The target is a death domain-containing protein from Muraenolepis orangiensis.

Target sequence: MPNKFNVRRGQDLSEIQLLQVAETLGQEWEQAAIYLKLSITDLDNIKAERQASVSMQKLKMLVLWKKQRPPGEATAQHLLSSLEDLKDLSCEARQILEEMMKE

Starting nanobody, numbered sequentially: QVQLQESGGGLVQAGGSLRLSCAASGSISSFLFMGWYRQAPGKEREQVAGIYKDGDLTYADSVKGRFTISRDNDTVYLQMNSLKPEDTAVYYCAAVSPRSRGGSPIIYYWGQGTQVTVSS

A model of the two together, with the target as the first chain:
Amino acid sequence: MPNKFNVRRGQDLSEIQLLQVAETLGQEWEQAAIYLKLSITDLDNIKAERQASVSMQKLKMLVLWKKQRPPGEATAQHLLSSLEDLKDLSCEARQILEEMMKE
Amino acid sequence: QVQLQESGGGLVQAGGSLRLSCAASGSISSFLFMGWYRQAPGKEREQVAGIYKDGDLTYADSVKGRFTISRDNDTVYLQMNSLKPEDTAVYYCAAVSPRSRGGSPIIYYWGQGTQVTVSS
């Protein structure tokens, strides 16, 4: 039987799931933005929004990452693999992404 | 302290080539990103090409197939072929590094810029 007919596809993270991940990020979130291949301009624009809290900036960063991915490539697995080499990534962020990969 | 020095800009006719260089005054092995931005008069600065720490390359759509970024030791190059008048801009070398152990905020380094002018 063809594997792709029976393979459960990873789903792109929803904005609620991205919010959950954003809430686990600490001071390392700007480094994470670069690991996620956002540009200096992207990050500057996110930070320049006067009314956005740091929590909202983290969410906007993840939403922008998702928008830049082809459909099906904004999954928990893709996010975790992009951040895997970020040494300062919070343990909570790693754990929530690993849990999301099992879903 | 890291300093970035660009060279290789100048005046060239459309269809011509230039090679930009950016030398860092320190080790670039810790950089998360190093690359090129450009700014034309009256326009916002835009990313042209870059190399991420994992070796991934990125290019603006407007330069794909014409520009090539590369690195040799502590120098990053931008080979610009098939130049068009719309490539006229000041080109800036940029680098991103983590600030410290423990990680945030990040630090941006910018060169002084080198003028590229493409005449018709």

Every structure and binding outcome here is a computed prediction, not a measurement.

## Round 1: CDR2 aspartates and I106

The nanobody mutations D54→H, D56→E and I106→G are predicted to impair binding severely. In the starting design, our first baseline, both aspartates form salt bridges with target K37, while I106 rests against target E30 and Q31. The variant cannot be placed reliably, but losing both a negative charge and a hydrophobic side chain could explain the drop.

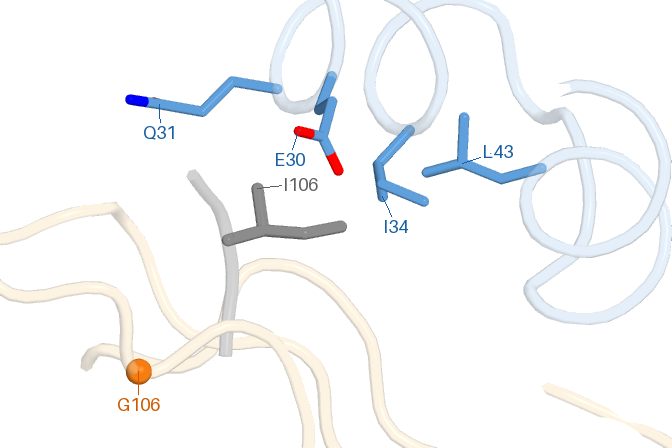
I106→G overlaid on the earlier pose near target E30, Q31, I34 and L43, with the old side chain gray, the new residue orange and the target blue. Only one of the repeated predictions is pictured each time, with dashes for its possible hydrogen bonds; the text counts only contacts that most of the models share.

## Round 2: L32, G103 and I106

With L32→K, G103→V and I106→R, predicted binding is far weaker. Baseline L32 lies against target Q31, I34 and Y35, and G103 makes a backbone hydrogen bond to Q31. No dependable pose emerges, though burying charges in place of two hydrophobic side chains is probably costly.

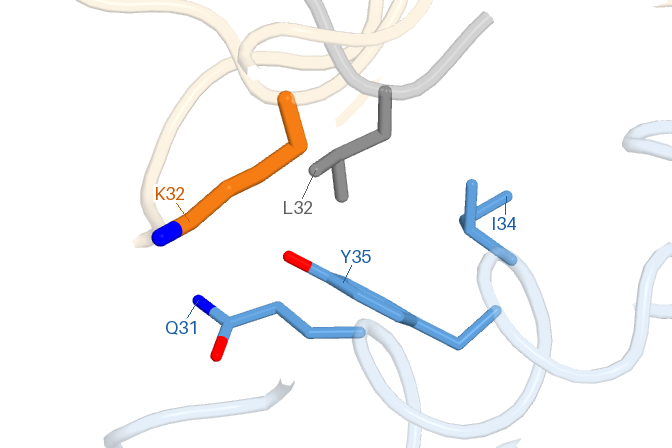
L32→K beside target Q31, I34 and Y35.

## Round 3: Y52, P98 and I106

Y52→F, P98→I and I106→H are computed to be very unfavorable. F52 still sits against target I34 and K37 but, lacking the hydroxyl, loses the hydrogen bond to K37's backbone. H106 loses steady contact, and position 98 still only grazes target Q31. New contacts from nanobody R45 and R99 to target D44 and Q27, respectively, apparently cannot compensate.

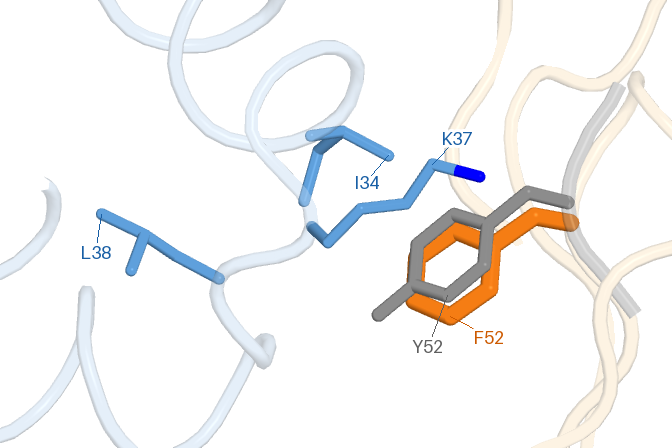
Y52→F with target I34, K37 and L38.

## Round 4: Y52 and S104

Predicted affinity decreases with Y52→W and S104→K. Tryptophan also keeps the packing but drops the backbone hydrogen bond. K104 gives up serine's contact with target Q27, and nanobody L32 leaves target Q31. These losses seem to outweigh new contacts with target K37, S39 and T41.

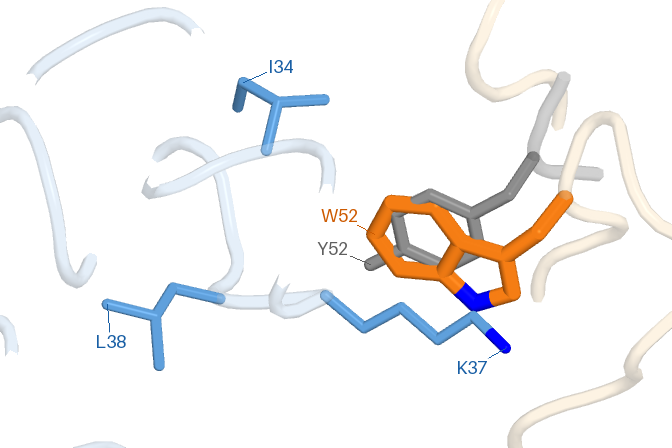
Y52→W with target I34, K37 and L38.

## Round 5: D56 and Y108

D56→S with Y108→Q is predicted to improve binding, and becomes the baseline. In CDR3, glutamine retains tyrosine's packing on target I40, and its amide adds a hydrogen bond to target D44, a plausible source of the gain. S56 only brushes target K37, so this salt bridge looks dispensable while nanobody D54 supplies another.

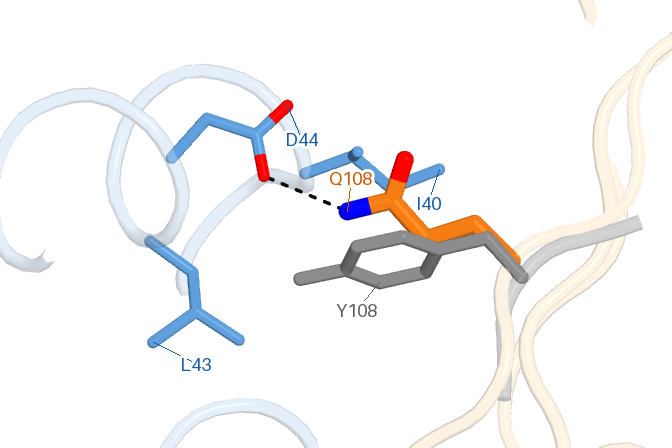
Y108→Q beside target I40, L43 and D44.

## Round 6: S56, G102 and G103

Predicted binding is weaker with S56→E, G102→N and G103→Y. E56 now leans on target K37 without forming a salt bridge. Neither CDR3 glycine has a steady contact in this baseline, and of their replacements only Y103 gains one, with target Q27. The contacts don't explain the decline; the loop may need glycine's flexibility.

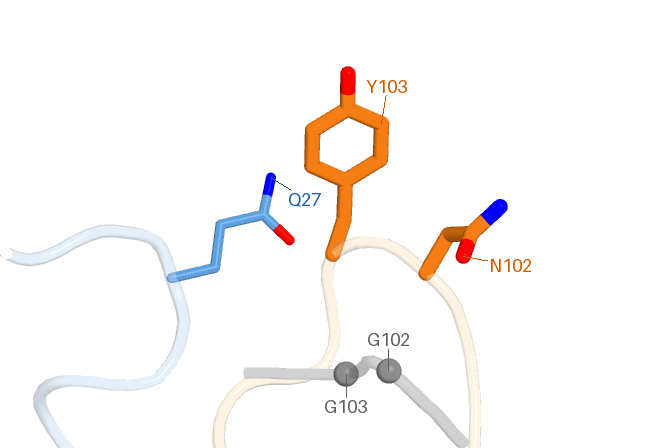
G103→Y and G102→N near target Q27, with the old binder overlaid on the new pose.

## Round 7: G102 and P105

The pair G102→N and P105→N is computed to be unfavorable. Proline's packing on target E30 gives way to glancing contacts with target Q27, E30 and Q31, and N102 merely skims Q27. Nanobody V96 reaches target I34, but Y52 loses a hydrogen bond that the baseline now makes to target L38's backbone. Both losses may contribute.

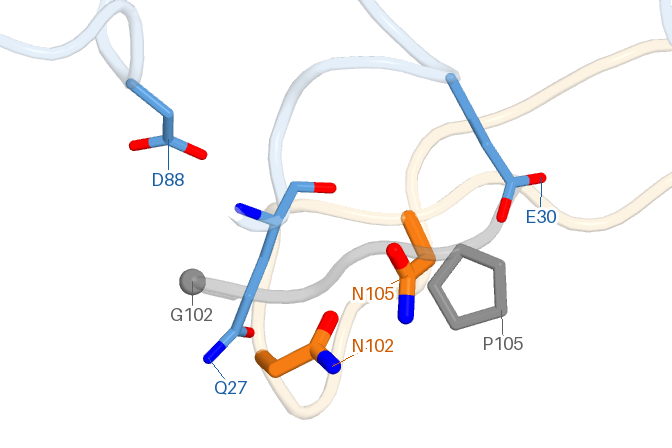
P105→N and G102→N near target Q27, E30 and D88.

## Round 8: A94 and Q108

A94→K and Q108→L sharply decrease predicted affinity. The pose is uncertain, so any reason comes from the baseline. Leucine cannot reproduce Q108's hydrogen bond to target D44, and lysine puts a long, charged side chain where a small alanine just reaches hydrophobic target I40.

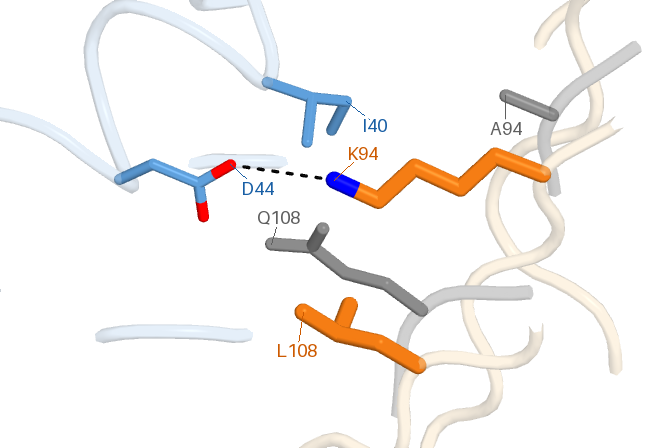
Q108→L and A94→K near target I40 and D44.

## Round 9: Y52 and D54

Y52→K and D54→N make predicted binding much weaker. They remove the ring lying against target I34 and K37, along with the acid paired with K37. The model finds no convincing pose, and a new positive charge may well be repelled by that target lysine.

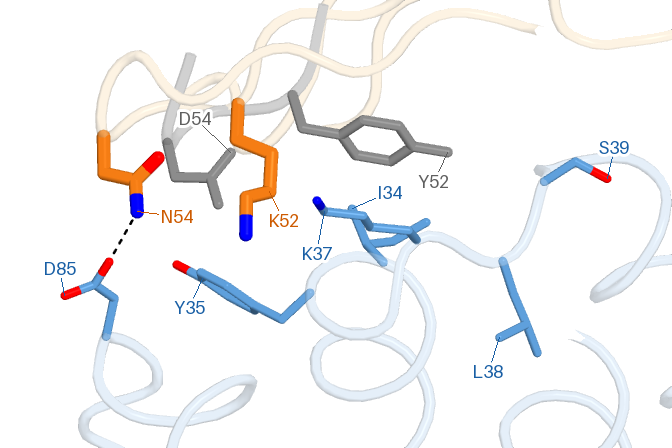
Y52→K and D54→N with target I34, K37, L38 and nearby residues.

## Round 10: T58, S100 and P105

Predicted affinity increases with T58→V, S100→R and P105→G, and all three carry forward. Positions 58 and 100 have no steady target contact before or after. G105 trades proline's packing on target E30 for a backbone hydrogen bond to target Q31. Glycine's freedom may allow that geometry, although its effect is not isolated.

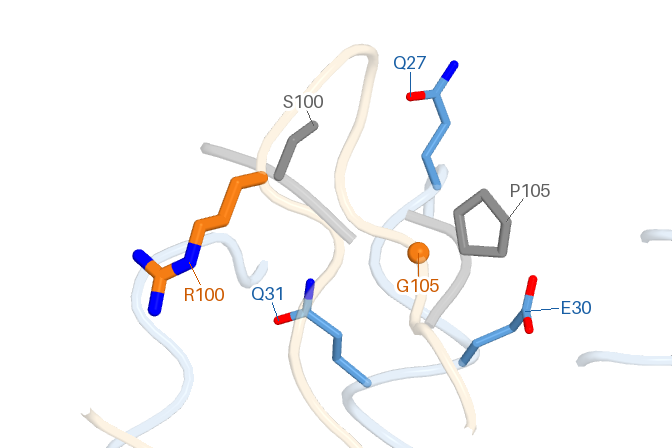
P105→G and S100→R near target Q27, E30 and Q31.

## Round 11: Y52, S56 and R99

Y52→M, S56→Y and R99→N are computed to be strongly unfavorable. Baseline S56 and R99 only graze target K37 and Q31, respectively, whereas Y52 hydrogen-bonds to the backbone of target K37 and L38. Methionine is unlikely to replace those bonds, but without a trustworthy pose that explanation stays tentative.

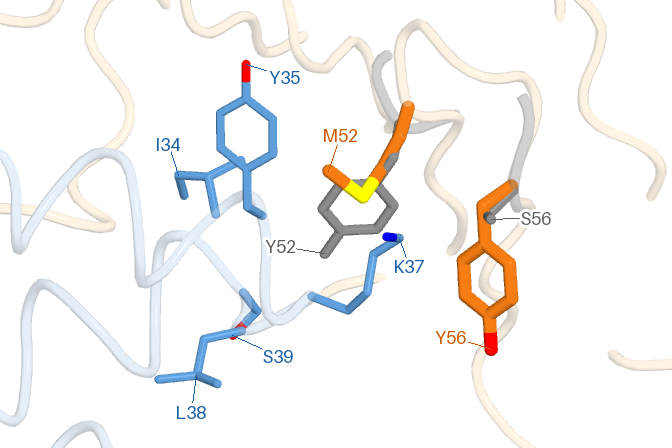
Y52→M and S56→Y overlaid on the earlier pose near target I34, K37 and L38.

## Round 12: Y52, A94 and S104

Combining Y52→R, A94→K and S104→R is predicted to impair binding greatly, and leaves the pose unresolved. Baseline S104 now touches target Q27 and E28 and hydrogen-bonds to Q31 and D88. Arginine may be too bulky there, and the other two mutations bring positive charge near target K37 and I40.

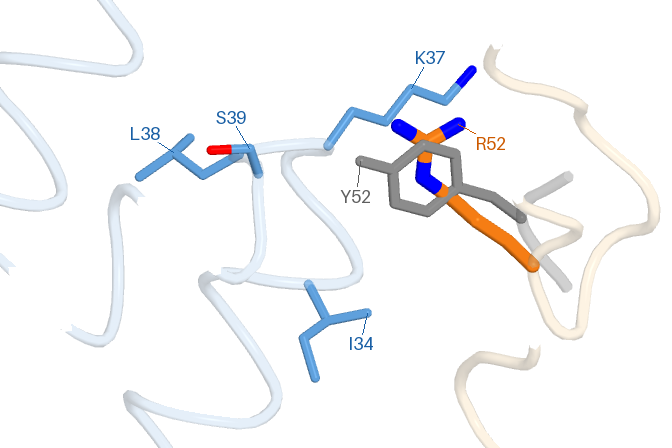
Y52→R with target I34, K37, L38 and S39.

## Round 13: Y52 and G102

Predicted binding is far weaker with Y52→E and G102→S. An acid might seem to suit target K37, but E52 instead forms a salt bridge with target R50 and hydrogen bonds to the backbone of target Q51 and A52. Position 102 still has no steady contact. The new site looks a poor substitute for tyrosine's.

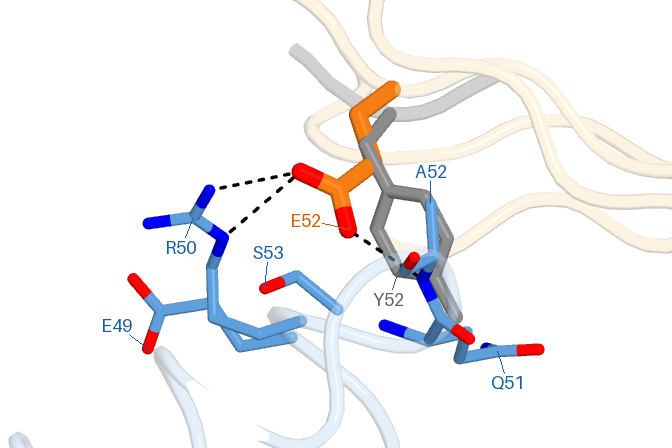
Y52→E near target R50, Q51 and A52, with the old binder overlaid on the new pose.

## Round 14: L32, Y52 and G102

L32→I, Y52→R and G102→A bring a large decrease in predicted affinity. Nanobody I32 keeps target I34 and Y35 but loses Q31. R52 holds on to target K37 and its backbone, yet loses I34 and the L38 bond. Nanobody D54's salt bridge also disappears, perhaps disturbed by the nearby arginine. Nanobody A102 grazes target Q27 and Q47 meets target S39, apparently to little benefit.

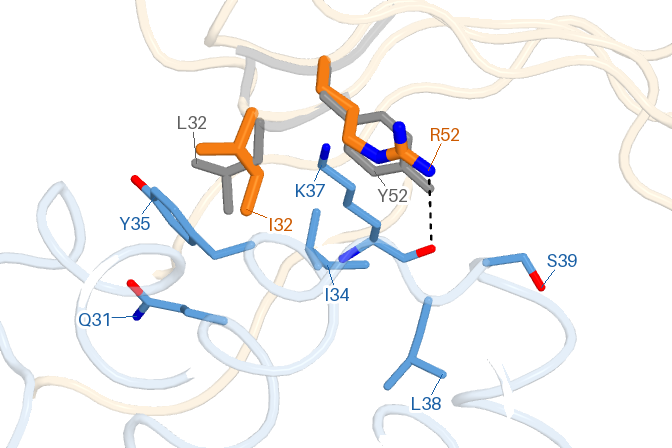
Y52→R and L32→I with target Q31, I34, Y35 and K37.

## Round 15: M34, S104 and I106

M34→I, S104→G and I106→V are computed to be favorable, giving a new baseline. Nanobody position 34 makes no steady target contact either way. G104 sheds serine's hydrogen bonds and only skims target Q27 and Q31, while V106 keeps target E30 and Q31 but loses L43. The contacts don't explain the gain; smaller residues might let CDR3 settle more comfortably.

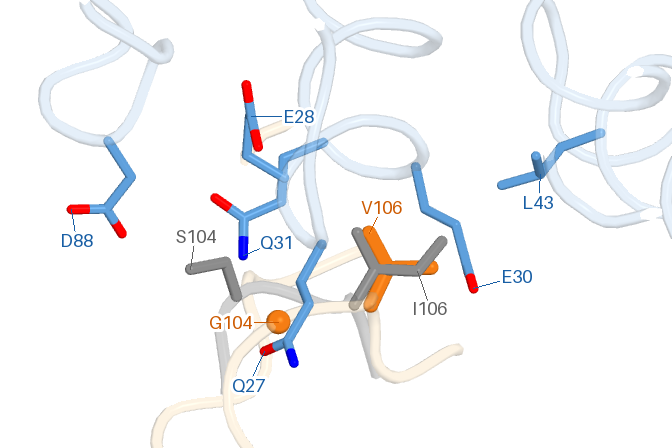
I106→V and S104→G near target Q27, E30, Q31, L43 and D88.

## Round 16: P98 and G104

P98→L with G104→T is predicted to impair binding. Leucine rests on target Q31, as proline now does, and threonine makes firmer contact with target Q27. However, nanobody L32 loses Q31, suggesting that the added bulk disturbs neighboring packing.

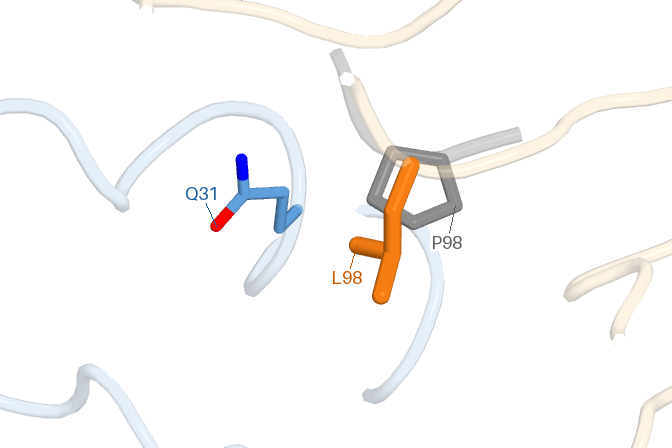
P98→L beside target Q31.

## Round 17: D54, P98 and G103

With D54→L, P98→I and G103→A, predicted affinity decreases steeply. The pose shifts, and L54 only brushes target D85, having no charge to pair with target K37. Position 98 still contacts target Q31 and position 103 still grazes Q27, making the lost salt bridge the likeliest cause.

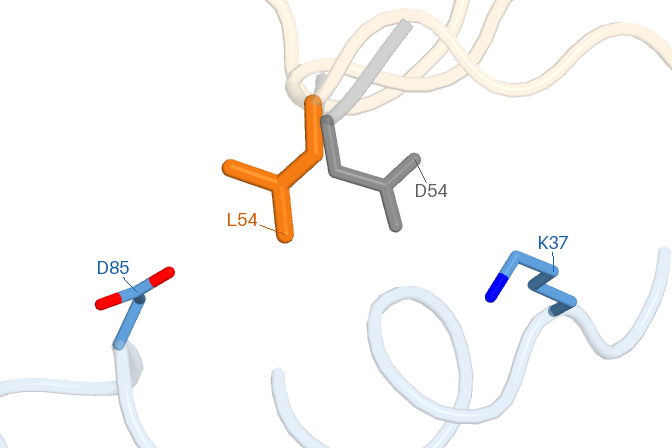
D54→L with target K37 and D85.

## Round 18: Y52, V96 and G104

Y52→F, V96→F and G104→N leave predicted binding much weaker. F52 keeps its packing but loses both backbone hydrogen bonds. F96 takes over valine's contact with target I40, while nanobody F33 loses its own, possibly through crowding. N104 settles against target Q27, and the framework gains contacts with target T41 and N45, evidently without offsetting the losses.

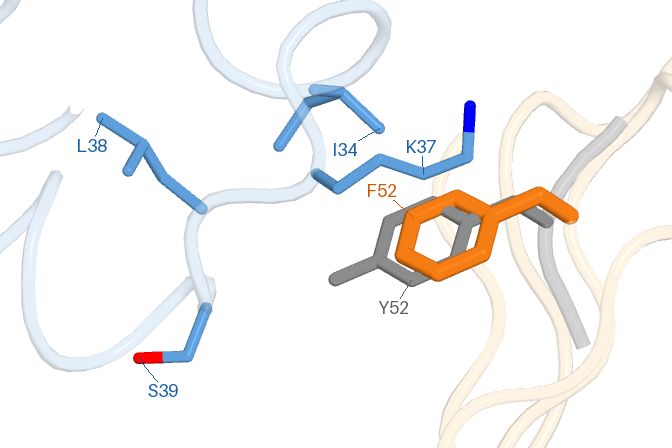
Y52→F with target I34, K37, L38 and S39.

## What the predictions favor

The best design comes from round 15, with far stronger predicted binding than the start and a confidently modelled interface. It carries M34→I, D56→S, T58→V, S100→R, S104→G, P105→G, I106→V and Y108→Q.

Final sequence: QVQLQESGGGLVQAGGSLRLSCAASGSISSFLFIGWYRQAPGKEREQVAGIYKDGSLVYADSVKGRFTISRDNDTVYLQMNSLKPEDTAVYYCAAVSPRRRGGGGVIQYWGQGTQVTVSS

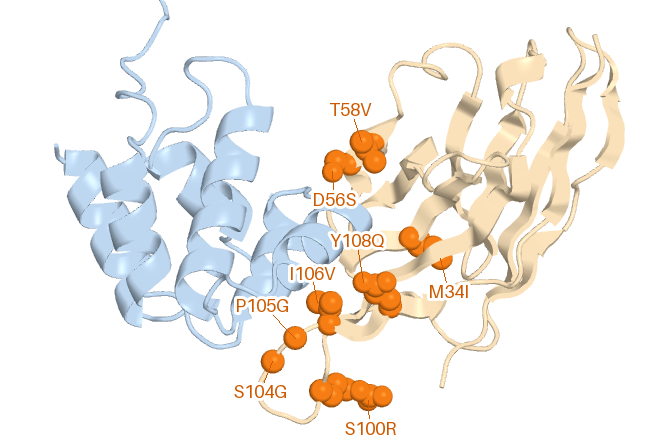
The final complex, with the target pale blue, the binder pale orange and side chains that differ from the start as orange spheres.

The predictions favor enclosing target I40 with nanobody F33, Y37, V96, Q108 and W110. Y37 also hydrogen-bonds to I40's backbone, and position 108 suits an amide that reaches target D44.

Around target I34, K37 and L38, they favor tyrosine at nanobody position 52, combining ring packing with hydrogen bonds to the backbone, and aspartate at 54 to pair with K37. Every variant replacing either fares worse, though always alongside other mutations. Position 56 needs no acid.

Along the target helix bearing E30, Q31, I34 and Y35, modestly sized nonpolar side chains suit nanobody positions 32, 98 and 106, with glycines at 102 to 105 and a backbone hydrogen bond from G105 to Q31. The predictions argue against positive charge at nanobody positions 32, 52, 94 or 106, and against extra bulk in the glycine-rich loop, even when it adds a contact.